Engineer: The target is an ArsR family transcriptional regulator from Murinocardiopsis flavida, and the binder is a nanobody, with residues numbered sequentially along each chain.

Target sequence: MIFMLTSEQRLSAIHRLGRALADPTRCRLLLALLDGPGYPAQLADDLGLTRQNVSNHLACLRECGLVGTSARGRQVSYALVDDSLAHALNDLLRVVWGTAAEHVPPGETVPVAPS

Starting nanobody: QVQLVESGGGLVQAGGSLRLSCAASGRSIRDYRYGWFRQAQGKEREFVATISGRRDFPYYTNSVKGRFTISRDDATNTVYLQMNSLKPEDTAIYYCAAVNYKYVVFYDDPSSYHYWGQGTQVTVSS

Modelled complex:
């Protein structure tokens, strides 16, 4: 027996994902977590936000099924739920970014292109 | 500028192990994402593994998961690739690559990396 989503379940899932991604802070958190797991204090420092604000957004991302948690003593570490999400985020960026290789910030050298 | 020098390649029998090293100089290793790529004769350069400079979090291509481990050592500014259970299809020139973490868009794409080493040959015999 194969588990399948109805048309309504598929719409609800993608709509909830879209609402999770619409907030710039949640997007910044997801992109930061591509570099690995983090504690709310570390993520807050990295993003220049309050710890409470970051914690609230991480809770929202967890409810949406995008991040998971691991207890580390009295602290909680957050990570992307699995490698599939990391690949999906990269694929979304490829779809909407276009020509990322042509974007070279001032003062940086252009890559000598391998392969 | 970052300069990368690979070492540790060689000839090994199938099932064996090798550890590749990538010595980085010029800037703090913490500012860069590092990757290992490989190129077999007559083929395009392909992604093997990457590790972030800030959180030591790895990603691997599927064919090496469970066999290869990427790591880094801040004290020596060195990135490692531990290769276990080697197979003949792992034979390739292995390249270390780096990019400042602020420019990483596609960690598994060679075009995202700005600095490259000269490569080290790994040959796995049956």
């Amino acid at each position: 027996m194969i588990f399948m989503l109805t048309s309504e379940q598929r719409l609800s899932a993608i709509h909830r994902l879209g609402r999770a991604l619409a907030d710039p802070t949640r997007c910044r958190l997801l992109l930061a977590l591509l570099d690995g797991p983090g504690y709310p204090a570390q993520l807050a420092d990295d993003l220049g936000l309050t710890r409470q604000n970051v914690s609230n957004h991480l809770a929202c991302l967890r409810e949406c099924g995008l991040v998971g948690t691991s207890a580390r003593g009295r602290q909680v570490s957050y990570a992307l739920v699995d490698d599939s999400l990391a690949h999906a985020l990269n694929d979304l960026l490829r779809v909407v970014w276009g020509t990322a290789a042509e974007h070279v910030p001032p003062g940086e050298t252009v890559p000598v292109a391998p392969s | 500028q970052v300069q990368l020098v690979e070492s540790g390649g060689g000839l090994v029998q199938a099932g064996g192990s090798l550890r590749l090293s990538c010595a980085a100089s010029g800037r703090s290793i913490r500012d860069y994402r590092y990757g290992w790529f490989r190129q077999a004769q007559g083929k395009e350069r392909e992604f093997v593994a990457t590790i972030s400079g800030r959180r030591d979090f790895p990603y691997y291509t599927n064919s090496v998961k469970g066999r290869f481990t990427i790591s880094r050592d801040d004290a020596t500014n060195t990135v490692y690739l531990q290769m276990n259970s080697l197979k003949p299809e792992d034979t390739a020139i292995y390249y270390c690559a780096a990019v400042n973490y602020k420019y990483v868009v596609f960690y598994d794409d060679p075009s995202s990396y700005h600095y490259w080493g000269q490569g080290t040959q790994v040959t796995v015999s049956s």

Where is the site?

Analyst: It mainly spans target helices around L34, D46 and N90, plus the loop from G36 to G38. Every structure and outcome here is computed, and nothing rests on a binding measurement.

Engineer: The first round changes F to I at position 106, in CDR3. What happens?

Analyst: The starting nanobody cannot be placed reliably, so F106 has no contacts to describe. Predicted affinity increases greatly, and this becomes the parent, the design that further mutations build on. I106 rests against target L93, R94 and W97, where a compact aliphatic side chain probably fits better than a ring.

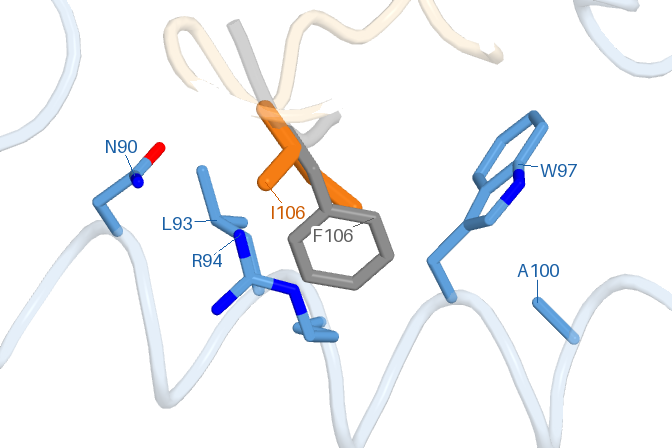
F to I at position 106, with the old side chain gray, the new one orange, and target residues including L93, R94 and W97 blue. Dashes in these pictures mark polar contacts in a single prediction; the text follows the consensus of the predictions, so the two can differ.

Engineer: What about R to K at position 55 and Y to R at 59, in CDR2?

Analyst: R55 hydrogen-bonds to the target backbone at A32 and G36 and pairs with D46. Y59 bonds to the backbone of target L34 and touches A86. The score is essentially unchanged, so the parent stays. K55 bonds to target P37 instead, while R59 keeps the L34 bond and pairs with target D83, so gains may offset losses.

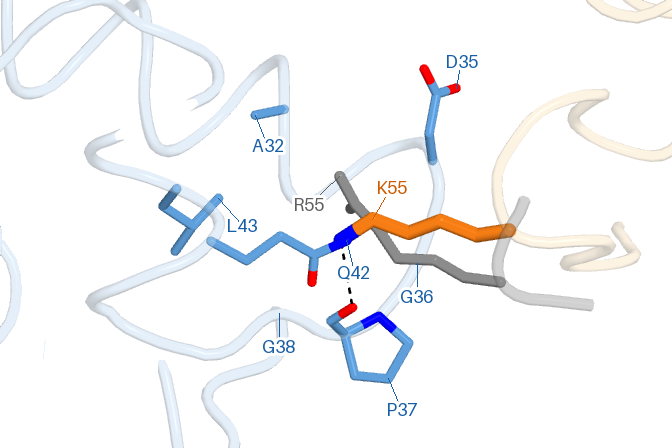
R to K at position 55, near target A32, G36 and P37.

Engineer: And S to A at position 52, with Y to W at both 101 and 107?

Analyst: S52 in CDR2 and Y101 in CDR3 touch target D35, while Y107 hydrogen-bonds to target H87 and N90. The trio is expected to help and is carried forward. A52 stays against D35 without serine's hydrogen bond, and W101 grazes target D46. W107 keeps its backbone bond to N90 and covers target L34, A86 and H87. That broader packing may explain the gain, though no mutation is isolated.

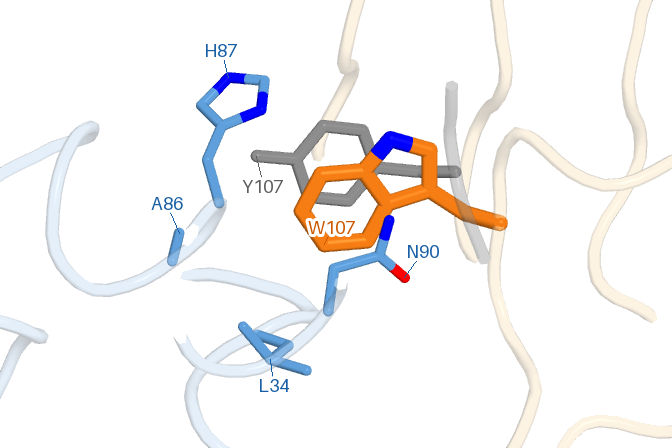
Y to W at position 107, near target L34, A86, H87 and N90.

Engineer: What does R to E at position 54 do?

Analyst: R54, in CDR2, forms a salt bridge with target D46. The variant scores far below the parent. E54 finds no lasting contact, probably because it puts a negative charge near another.

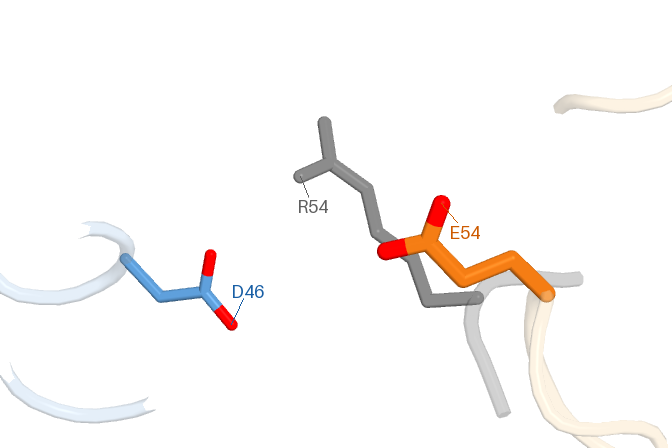
R to E at position 54, with target D46.

Engineer: Next is R to V at position 33 and Y to R at 103.

Analyst: R33, in CDR1, pairs with target D35, while Y103, in CDR3, has no stable contact. The pair is predicted to weaken binding sharply, and no reliable pose emerges. Losing the salt bridge is a plausible cause, but R103 could contribute.

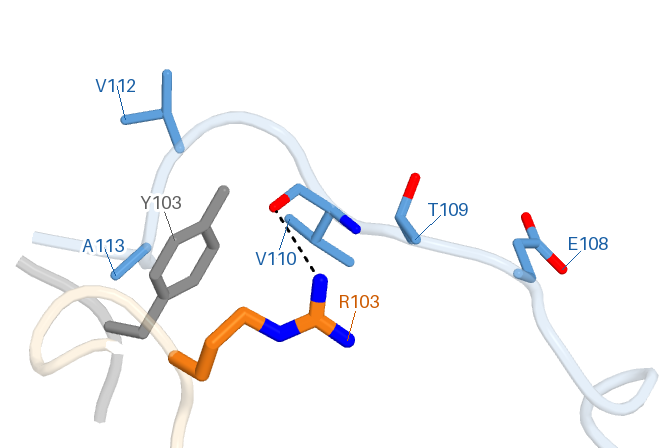
Y to R at position 103, near target E108, V110 and V112.

Engineer: How about Y to W at position 59, I to L at 106 and S to L at 111?

Analyst: Y59 contacts target L34 and A86, I106 meets target L93, R94 and W97, and S111 in CDR3 has no regular partner. The result is inferior by the score. W59 keeps the backbone bond but loses packing against L34, L106 loses W97, and binder V104 leaves L93. L111 reaches target A100, apparently too little to compensate.

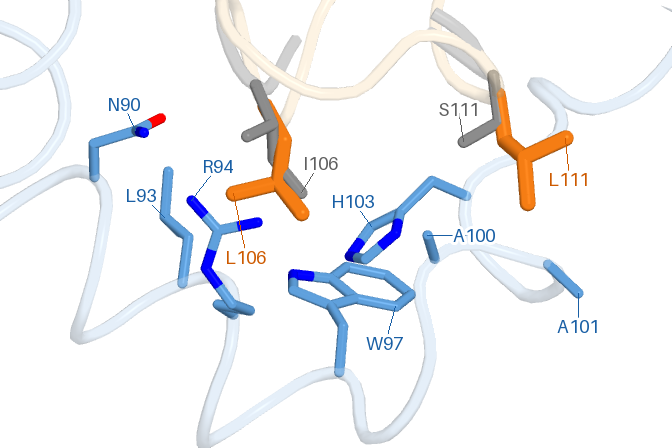
I to L at position 106 and S to L at 111, near target L93, R94, W97 and A100.

Engineer: And F to A at position 57, W to I at 107 and S to R at 111?

Analyst: F57, in CDR2, lies over target D35, G36 and P37. W107 covers the target patch around H87, and S111 is unengaged. Predicted affinity decreases steeply, and the nanobody's placement becomes uncertain. Removing two aromatic surfaces at once may cost too much packing.

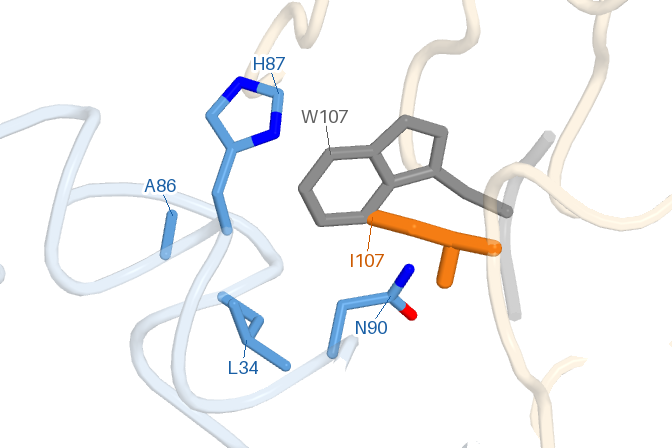
W to I at position 107, with target L34, A86, H87 and N90.

Engineer: What of R to S at position 30 and V to N at 104?

Analyst: R30, in CDR1, has no lasting contact, and V104, in CDR3, touches target L93. This scores above the parent and replaces it. S30 makes no steady contact and N104 only brushes target L31, so the contacts don't explain the gain.

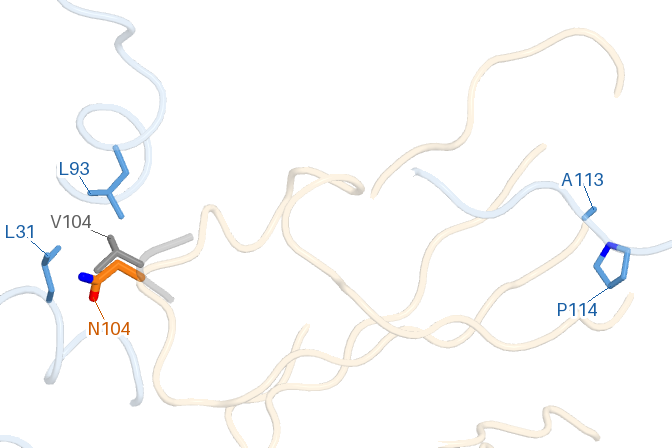
V to N at position 104, near target L31 and L93.

Engineer: This round has Y to F at position 59 alone.

Analyst: Y59 bonds to the backbone of target L34 and leans on A86. The mutation is expected to hurt badly. F59 still touches A86 but lacks the hydroxyl, which suggests the hydrogen bond matters. Elsewhere, binder W101 loses target D46, while I106 gains target W97.

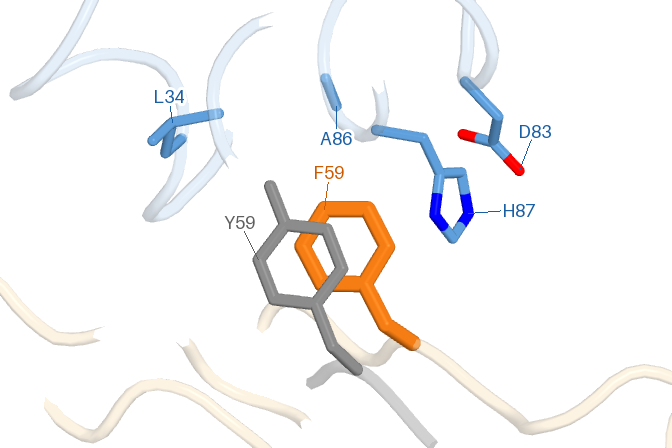
Y to F at position 59, near target L34 and A86.

Engineer: And G to P at position 53?

Analyst: G53, in CDR2, has no stable target contact. Predicted affinity decreases. P53 has none either, but the pose moves and I106 picks up target W97. Proline may restrict a backbone shape that the loop needs.

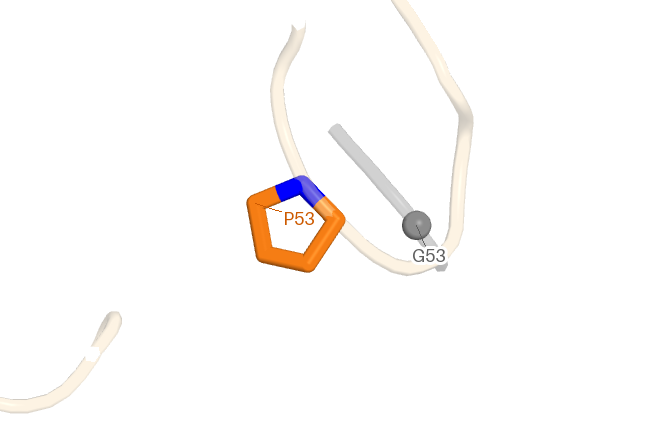
G to P at position 53, with no target residue close enough to draw.

Engineer: What about Y to V at position 34 and N back to V at 104?

Analyst: Binder Y34, in CDR1, has no steady contact, and N104 skims target L31. The pair is predicted to strengthen binding and becomes the parent. V104 sits against target L31 and L93, a natural match for a hydrophobic side chain. Yet V34 could act indirectly, and the earlier move away from V104 accompanied a gain too, so credit is unclear.

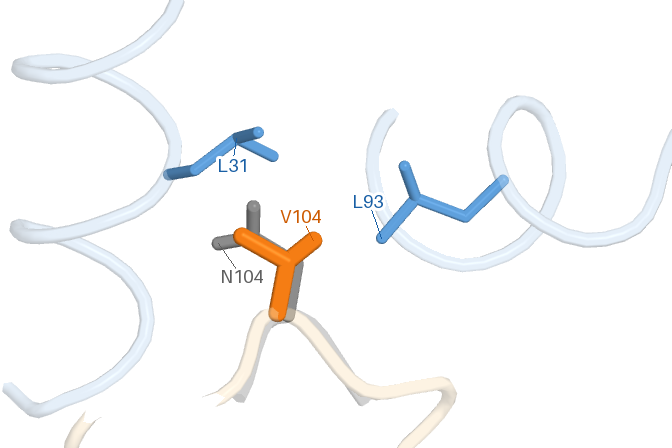
N to V at position 104, with target L31 and L93.

Engineer: Now G to P at position 53, F to A at 57 and Y to F at 59?

Analyst: G53 has no partner, F57 covers target D35 through P37, and Y59 bonds to target L34. The combination scores below the parent. P53 and A57 touch only D35, the L34 bond disappears, and V104 leaves target L31. Those losses probably outweigh proline's new contact.

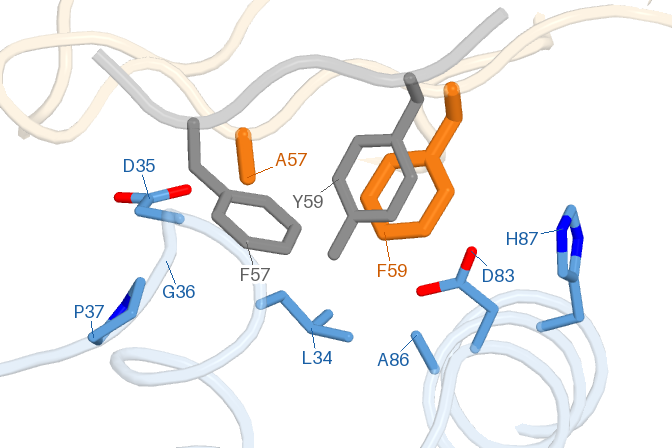
Y to F at position 59 and F to A at 57, near target L34 through P37 and A86.

Engineer: And Y to I at position 59, I to Y at 106 and D to E at 109?

Analyst: Y59 contacts target L34 and A86, I106 meets target L93 and R94, and D109 in CDR3 just reaches R94. The variant is far inferior by the score, with no dependable pose. Likely suspects are the missing hydroxyl at 59 and the return of a ring at 106.

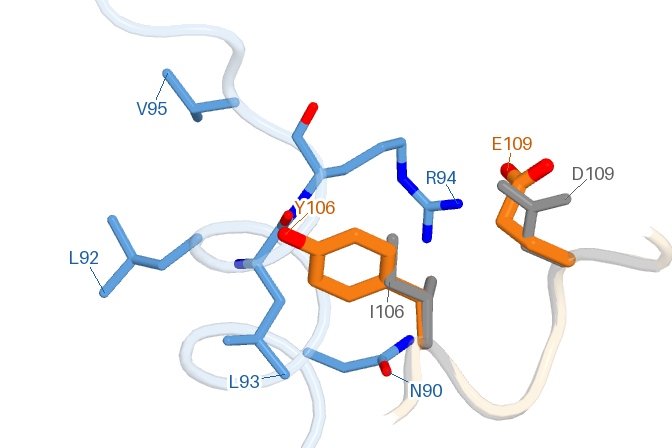
I to Y at position 106 and D to E at 109, overlaid on the parent's pose near target L93 and R94.

Engineer: How do Y to H at position 59 and W to M at 107 fare?

Analyst: Y59 has those same partners, and W107 lies against target H87 and N90. These mutations are expected to hurt greatly. The hydrogen bonds to target L34 and N90 survive, and M107 touches L34, but the pose moves and these positions lose A86 and H87. V104 also leaves target L31. Hydrogen bonds alone seem insufficient without the packing.

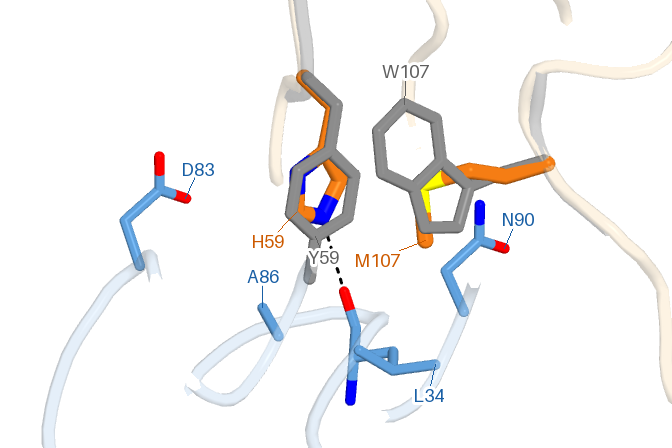
W to M at position 107 and Y to H at 59, with the parent overlaid on the variant's pose near target L34, A86 and N90.

Engineer: And R to K at position 54 with F to T at 57?

Analyst: R54 pairs with target D46, and F57 covers target D35 through P37. Predicted affinity decreases sharply. In an altered pose, T57 hydrogen-bonds to the target backbone at D35 and G36, but K54 has no steady partner. Lysine may lack arginine's reach, and threonine the ring's coverage.

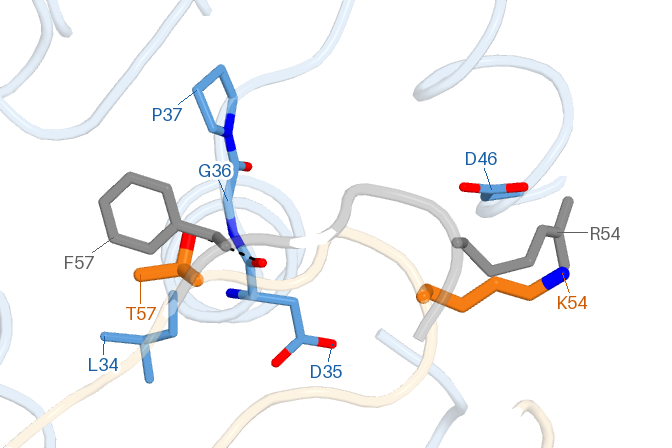
F to T at position 57 and R to K at 54, near target D35, G36, P37 and D46.

Engineer: Which design is best overall?

Analyst: The parent from round eleven, which scores far above the start and has a confidently predicted interface. It carries S30, V34, A52, W101, I106 and W107, with position 104 back at valine.

Its sequence: QVQLVESGGGLVQAGGSLRLSCAASGRSISDYRVGWFRQAQGKEREFVATIAGRRDFPYYTNSVKGRFTISRDDATNTVYLQMNSLKPEDTAIYYCAAVNWKYVVIWDDPSSYHYWGQGTQVTVSS

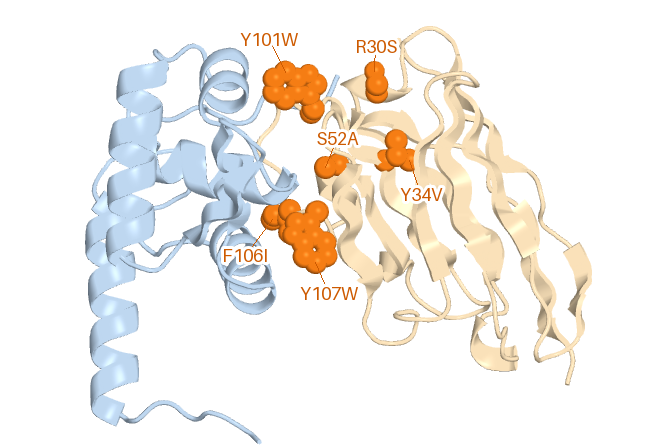
The whole complex, with the target pale blue, the binder pale orange and side chains that differ from the start as orange spheres.

Engineer: So what does this target want from a binder?

Analyst: The predictions favor arginines at binder positions 33 and 54, facing target D35 and D46, with R55 bonding to the target loop's backbone and F57 covering it. Position 59 favors tyrosine, which both bonds to target L34 and packs against A86. In CDR3, they favor isoleucine at 106 against target L93 and R94, and tryptophan at 107 against target H87 and N90. Binder V104 adds hydrophobic contact, and D108, never varied, pairs with target R94.

They disfavor a negative charge at 54, proline at 53, and phenylalanine at 59 or 106. Shrinking the aromatics at 57 and 107 also looks costly, though that evidence comes only from combined mutations.